# A helical minibinder against a Paraglaciecola DUF885 family protein

Target sequence, possibly a single domain of the protein: MKNILSFLLLLVYSSCCLAQSSVQFDTLLEEIWQYEMSVKPISATGYGIYEFDDKLSDNSPEGLAAEDQQYRLFLTKLSQIEAKSLSRNEQITLLIQQQKLQNNIDQYHYHAHYMPLTSESGFHSDLAFLPRSTRFKNISDYQNYLARLNQFPHYFEQQIYWMKQGIATGFVQPKAVLIGFENSIRSFIHT

Starting binder sequence: MTIREILENIYEQVKDRAEEVMELAKEQLDGGDAEKIVEQLKEALERLKDHLEKLADILEALQ

Computed backbone of the complex, before any changes:
Amino acid sequence: MKNILSFLLLLVYSSCCLAQSSVQFDTLLEEIWQYEMSVKPISATGYGIYEFDDKLSDNSPEGLAAEDQQYRLFLTKLSQIEAKSLSRNEQITLLIQQQKLQNNIDQYHYHAHYMPLTSESGFHSDLAFLPRSTRFKNISDYQNYLARLNQFPHYFEQQIYWMKQGIATGFVQPKAVLIGFENSIRSFIHT
Amino acid sequence: MTIREILENIYEQVKDRAEEVMELAKEQLDGGDAEKIVEQLKEALERLKDHLEKLADILEALQ
């Protein structure tokens, strides 16, 4: 019957779309991962990925803007995947990736890079932990490490630039909490 | 320039930048967090100096 054949053809079409969407999604996940490792070389070293061991991240204004553009592009590409064509596990992974990319975009636009240090973390810890995570098995590994070390002064200069921008624009930890509380109490007393 | 001199120059440049970071941290963070960052940077510089001395020994032996 025509209706049975049409139904069977729709089932075959739907199965082909699911396979193509899953391949498209897997390819995009690999692209996102490769990009993340390329722009976070110290993190890549920590994961046992040594191909970026001669590099540090580019934290110049242009470098951070390029990262933001790329994360926005990945988010757009993820939005073009038909989520209904993915398995349930793939749909969960898609949502997680979208949230991760959106968080990176929001952190840039919120100027999180204006305060690159906390007492718990920051670029200052890279000096202390990097030798422990770095592979030193051959002369090429030592050459890569020397190239990375030679970039550290510039890497610190980039972070100093952002710290100065943060200070100049008011991205500082509150130091006057008690003063503000005291003034609020005084204001209450006089009203 | 020797390998040791190159590494010593890198250390001094990093030290100068780290000292500037210490002063900026005192301005950007509260006193407790800034003090912790300063101590962490001082420790990191000491470890870097020791590490670069060992690295110089290794690389000079490979020449």

The site was a mostly helical, largely hydrophobic surface, and the 63-residue binder lay along it as two helices joined by a loop. Helix 1 followed the target from Leu146 to Ile167, the loop met target Gln173, and helix 2 ran back past target Ser119 and His124 to Tyr142 and Tyr145.

All structures and effects on binding described here were computed, not observed in experiments. Each variant introduced mutations into the incumbent, the best binder design up to that point, and was compared with it.

## Leu24 to Ile

Leu24, in binder helix 1, rested against target Ile160, Met163, Lys164 and Ile167. With Ile in its place, the variant ranked far lower and could not be placed reliably on the target. Isoleucine branches closer to the backbone than leucine, which may have spoiled the fit or strained the helix.

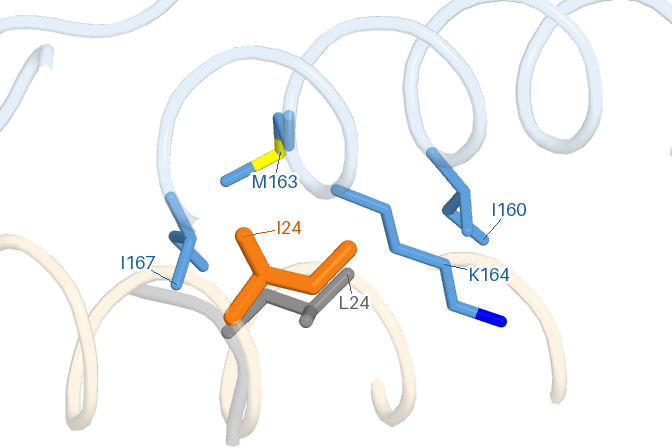
Leu24 to Ile overlaid on the incumbent's pose, with the old side chain gray, the new one orange, and target Ile160, Met163, Lys164 and Ile167 blue. Dashes in these pictures mark polar contacts in a single prediction; the discussion ignores those that don't recur across predictions.

## Glu27 to Ser

The binder's Glu27 leaned on target Ile167. Changing it to Ser gave a variant predicted to bind much worse, with no dependable pose. Serine probably lacked the reach to cover Ile167, and it also favors helices less than glutamate does.

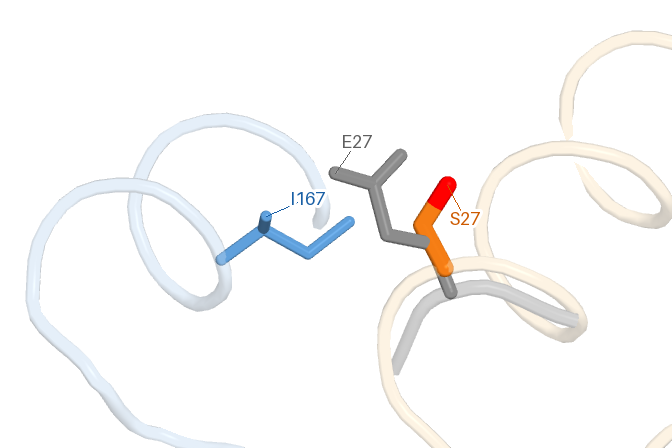
Glu27 to Ser beside target Ile167, overlaid on the incumbent's pose.

## Gln28 to Trp and Ile58 to Leu

Binder Gln28 hydrogen-bonded to the target backbone at Tyr114 and Phe171, touched Met115, Ile167 and Val172, and shared a main-chain hydrogen bond with Gln173. In helix 2, Ile58 contacted target Tyr142. The variant carrying Trp and Leu at these positions was far inferior by the score. Its placement was uncertain, and this comparison alone could not divide the blame.

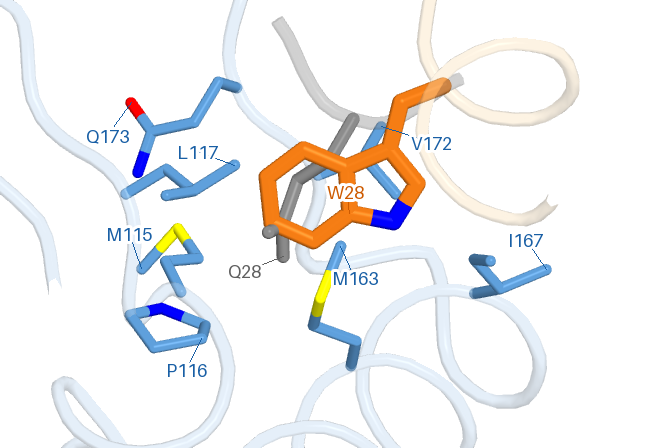
Gln28 to Trp among target Met115, Pro116, Leu117, Met163, Ile167, Val172 and Gln173.

## Ala25 to Arg

Ala25 of the binder only grazed target Met163. Its replacement by Arg ranked lower, and no trustworthy pose emerged. A long, charged side chain was plausibly hard to accommodate beside this nonpolar patch.

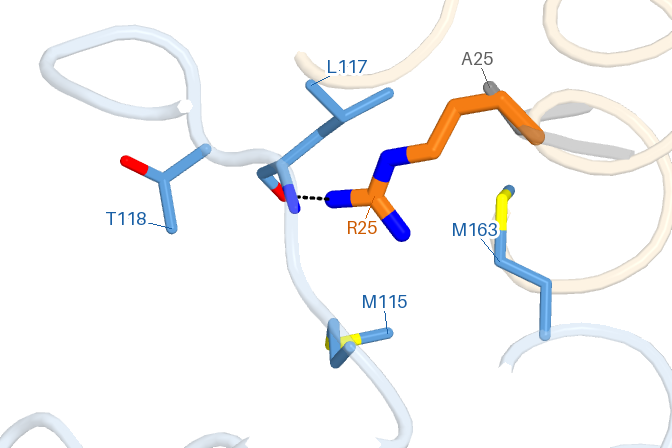
Ala25 to Arg near target Met115, Leu117, Thr118 and Met163.

## Gln28 to Trp

Here Trp alone replaced binder Gln28, with its hydrogen bonds to the target backbone and its packing against Met115, Ile167 and Val172. The variant was predicted to bind worse, and its position was unresolved. The rigid indole may have been too bulky for this spot. The drop was smaller than when Ile58 to Leu came with it, suggesting that the latter had added a cost.

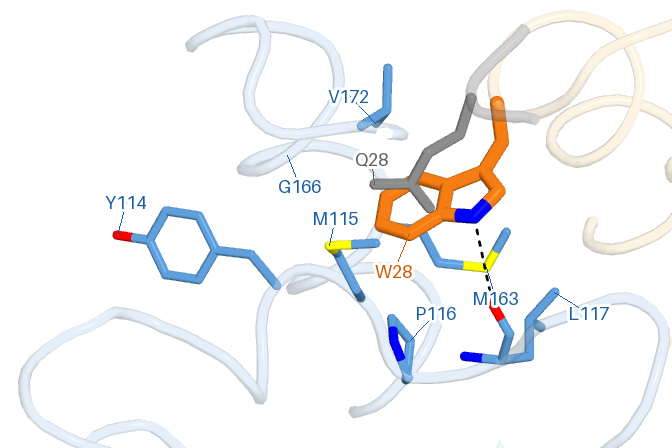
Gln28 to Trp with target Tyr114, Met115, Pro116, Leu117, Met163, Gly166 and Val172.

## Ile10 to Asn and Gln28 to Thr

Binder Ile10 lay against target Leu149 and Asn150, while Gln28 bridged the backbones of target Tyr114 and Phe171. With Asn and Thr substituted, the modelled interface deteriorated sharply, leaving no credible pose. Asn may have given up hydrophobic contact, and Thr may have been too short, but their effects were not separated.

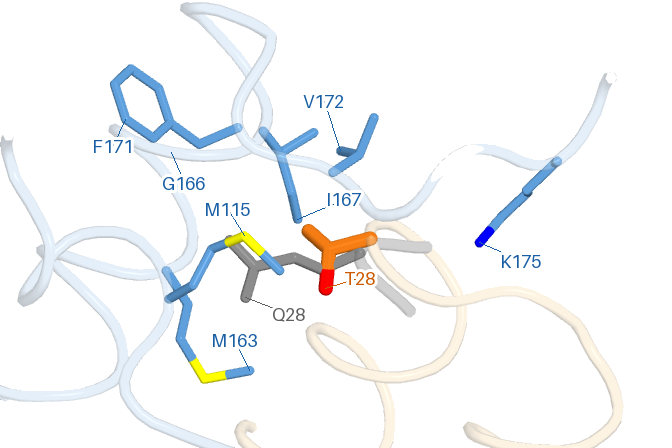
Gln28 to Thr overlaid on the incumbent's pose, with target Met115, Met163, Gly166, Ile167, Phe171, Val172 and Lys175.

## Gln28 to Trp and Asp33 to Ser

Binder Gln28 sat among target Met115, Ile167 and Val172, and Asp33, early in helix 2, hydrogen-bonded to target Ser119 and Gln173. Mutating them to Trp and Ser produced a variant that ranked far lower and had no well-defined binding mode. Since Trp alone had cost less, shortening Asp33 probably did further harm, perhaps by disrupting its hydrogen bonds.

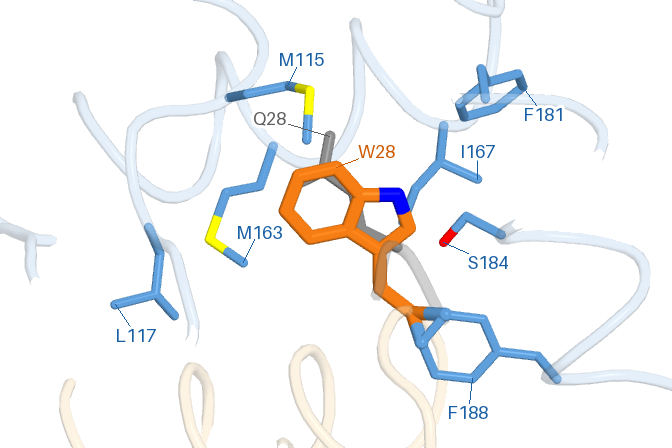
Gln28 to Trp with target Met115, Leu117, Met163, Ile167, Phe181, Ser184 and Phe188.

## Leu24 to Phe and Gln28 to Glu

These binder residues were one helical turn apart and both touched target Ile167, with Leu24 also covering Ile160, Met163 and Lys164. Predicted binding was much worse with Phe and Glu, and the complex was too uncertain to interpret. The ring could have crowded the target helix, or the carboxylate could have suffered from being unable to donate hydrogen bonds as glutamine can.

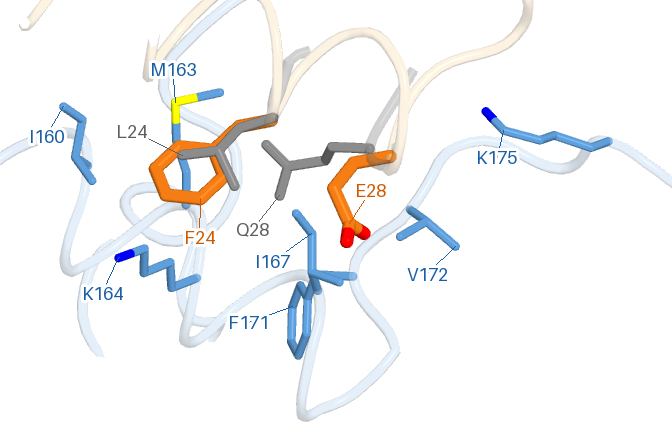
Leu24 to Phe and Gln28 to Glu overlaid on the incumbent's pose, with target Ile160, Met163, Lys164, Ile167, Phe171, Val172 and Lys175.

## His51 to Asn

In binder helix 2, His51 contacted target Pro131 and Tyr145 and hydrogen-bonded to the tyrosine. The Asn variant was inferior by the score and lacked a reliable pose. Asparagine can form hydrogen bonds too, so the missing feature was likely the reach and flat surface of the ring.

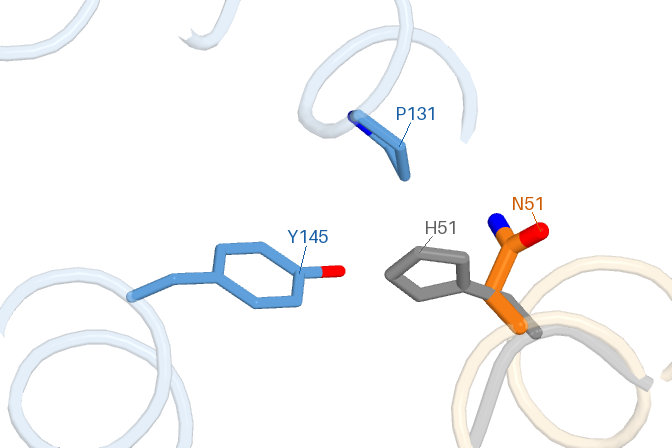
His51 to Asn beside target Pro131 and Tyr145.

## Glu27 to Ile and Asp30 to Pro

Binder Glu27 touched target Ile167, and the backbone of loop residue Asp30 hydrogen-bonded to target Gln173. With Ile and Pro introduced, the variant ranked lower, and its contacts could not be assigned with confidence. Isoleucine, like serine, may have suited the helix end poorly, or proline may have distorted the loop.

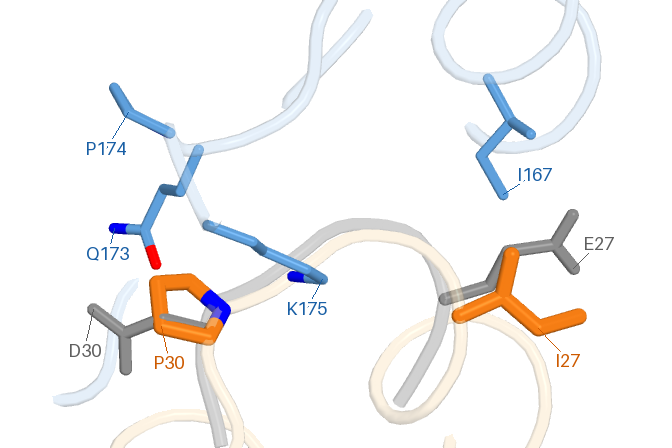
Glu27 to Ile and Asp30 to Pro overlaid on the incumbent's pose, with target Ile167, Gln173, Pro174 and Lys175.

## Gln28 to Met

Binder Gln28 held a polar amide amid target Met115, Ile167 and Val172, hydrogen-bonding to the nearby backbone. On mutation to Met, the modelled interface improved greatly, and this variant became the incumbent. Met28 lost the side-chain hydrogen bonds and the Val172 contact, but it nestled against target Met115, Met163 and Ile167 and kept the main-chain bond to Gln173. The pocket apparently preferred a flexible, nonpolar chain, slimmer than Trp and longer than Thr.

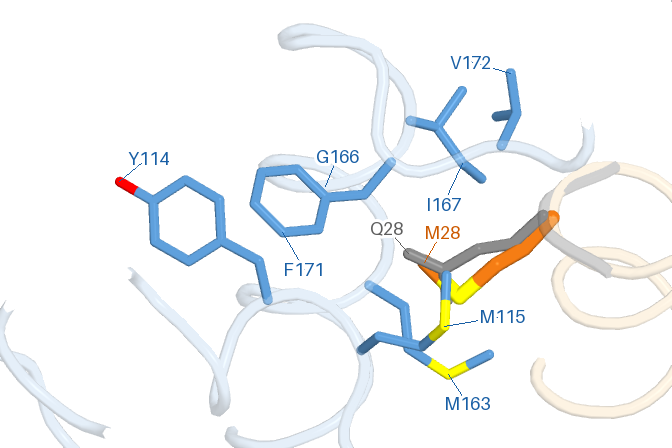
Gln28 to Met among target Tyr114, Met115, Met163, Gly166, Ile167, Phe171 and Val172.

## Val21 to Met and Leu29 to Tyr

Binder Val21 faced target Phe123, Phe156, Ile160 and Met163, and Leu29 in the loop lay on target Gln173. Adding Met and Tyr to the Met28 incumbent gave a variant predicted to bind better, so both were carried forward.

Met21 kept valine's partners and also reached target Gln159, whereas Tyr29 only brushed target Leu117 and Gln173. Elsewhere in the binder, Val14 shifted from target Leu127 to Phe123 and Phe156, Ala18 met target Phe123, and Asp33 lost its hydrogen bond to target Ser119. Fuller packing along helix 1 was a plausible cause, though neither mutation was tested alone.

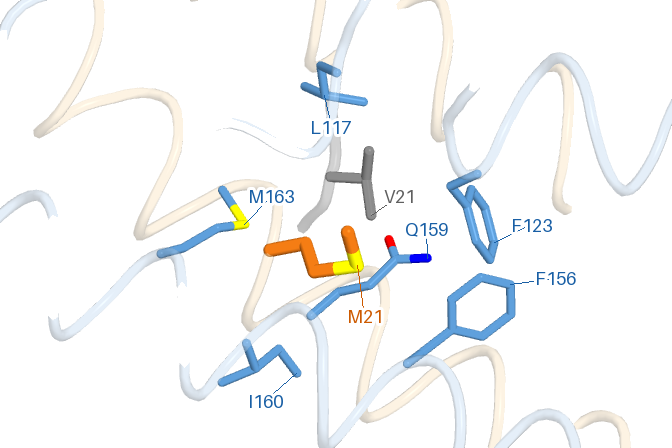
Val21 to Met with target Leu117, Phe123, Phe156, Gln159, Ile160 and Met163.

## Leu55 to Val

Leu55, in binder helix 2, spanned target Tyr142 and Tyr145. The Val variant ranked lower than the incumbent. Val55 touched only Tyr142, suggesting that leucine's extra length was needed to engage both rings.

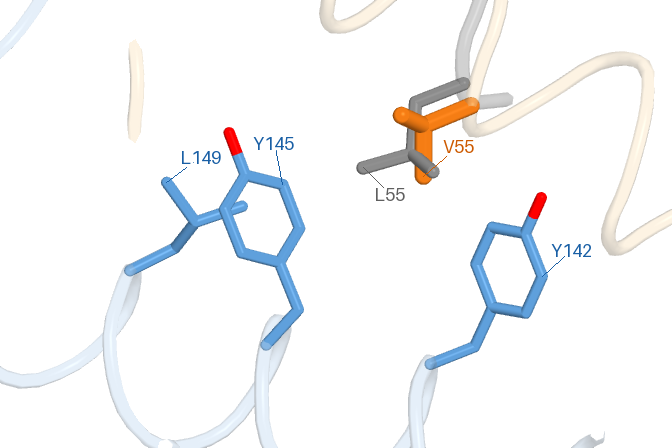
Leu55 to Val with target Tyr142, Tyr145 and Leu149.

## Ala18 to Thr and Leu59 to Ile

Binder Ala18 contacted target Phe123, and Leu59 contacted target Tyr142 and Leu146. By the score, the variant with Thr and Ile was far inferior. Thr18 still met Phe123, Ile59 kept Leu146 but lost Tyr142, and binder Arg17 gained contact with target Pro153. These modest shifts did not explain so large a drop, although two new beta-branched residues may have weakened the helices.

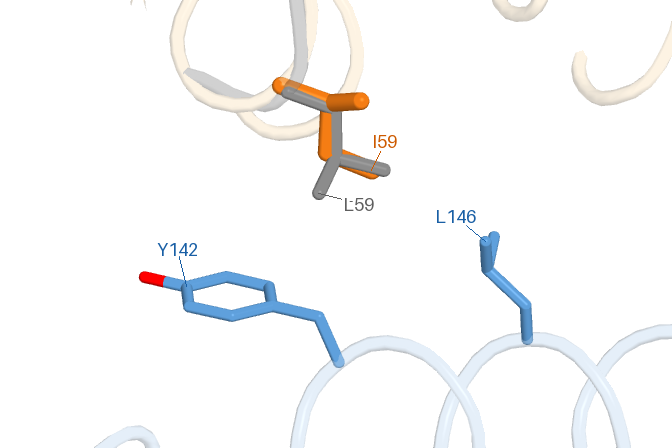
Leu59 to Ile beside target Tyr142 and Leu146.

## Ala44 to Phe and Leu48 to Phe

In the incumbent's helix 2, Ala44 touched target His124 and Leu48 touched target Leu127. With Phe at both positions, the variant ranked higher and became the incumbent. Phe44 lay against target Leu127 and Phe156, and Phe48 against Leu149 and Phe152. Binder Arg17 gained a hydrogen bond to the backbone of target Pro153, while helix 1 lost some contact with target Phe123 and Leu146. The rings probably filled hydrophobic space beyond the reach of the smaller residues, but the credit belonged to the pair.

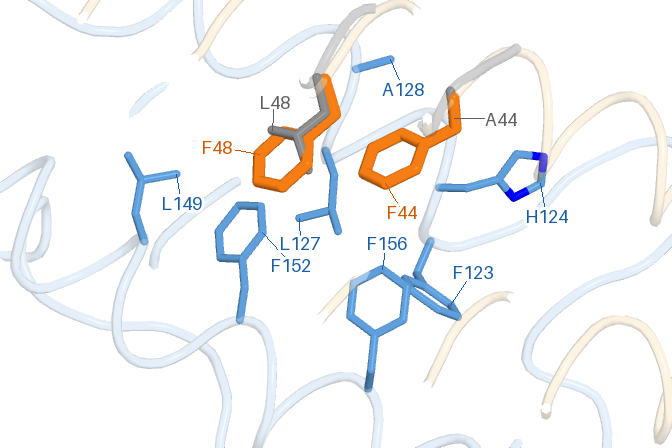
Ala44 to Phe and Leu48 to Phe with target Phe123, His124, Leu127, Ala128, Leu149, Phe152 and Phe156.

## Lys36 to Gln

Binder Lys36 rested on target Ser119. Swapping it for Gln left the ranking essentially unchanged, and the incumbent was retained. Gln36 made the same contact, so the positive charge seemed to matter little.

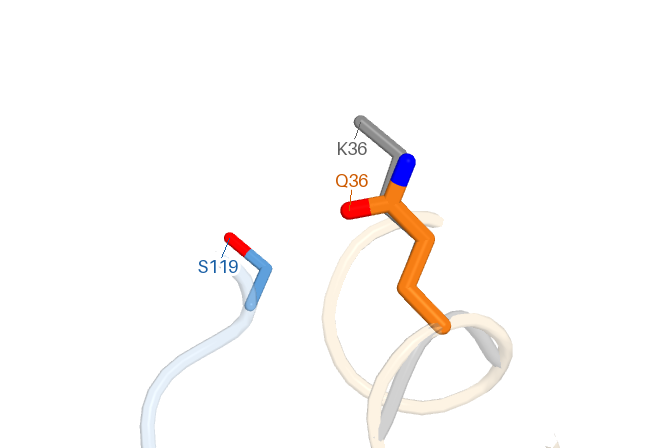
Lys36 to Gln beside target Ser119.

## The resulting design and what the target wanted

The best design overall carried Val21 to Met, Gln28 to Met, Leu29 to Tyr, Ala44 to Phe and Leu48 to Phe. It ranked far higher than the starting binder, and its interface was predicted with confidence.

Final binder sequence: MTIREILENIYEQVKDRAEEMMELAKEMYDGGDAEKIVEQLKEFLERFKDHLEKLADILEALQ

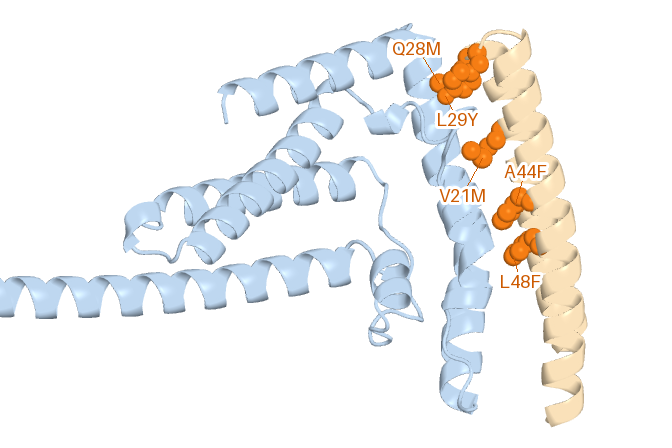
The whole final complex, with the target pale blue, the binder pale orange, and side chains that differ from the start as orange spheres.

The predictions favored a continuous hydrophobic face with closely fitted side chains. The clearest single gain came from flexible, nonpolar Met at binder position 28, against target Met115, Met163 and Ile167. Beside it, binder Leu24 and Met21 covered the patch around target Ile160. In helix 2, the favored residues were the aromatic pair at 44 and 48, facing target Leu127, Leu149, Phe152 and Phe156, followed by His51 and Leu55 at the target's tyrosines, with Ile58 and Leu59 alongside.

Polar contacts bordered this face: binder Arg17 and Glu20 formed salt bridges with target Glu157 and Lys164, and binder Tyr29 and Gln40 hydrogen-bonded to the target backbone at Leu117 and Ser119. Their individual contributions were not tested.

The predictions argued against Trp at binder position 28, Arg at 25, shorter side chains at 27 and 51, and beta-branched substitutes for leucine at 24 and 55. Added bulk appeared useful where it could reach open hydrophobic surface, while even conservative swaps were costly where the existing shape already fitted.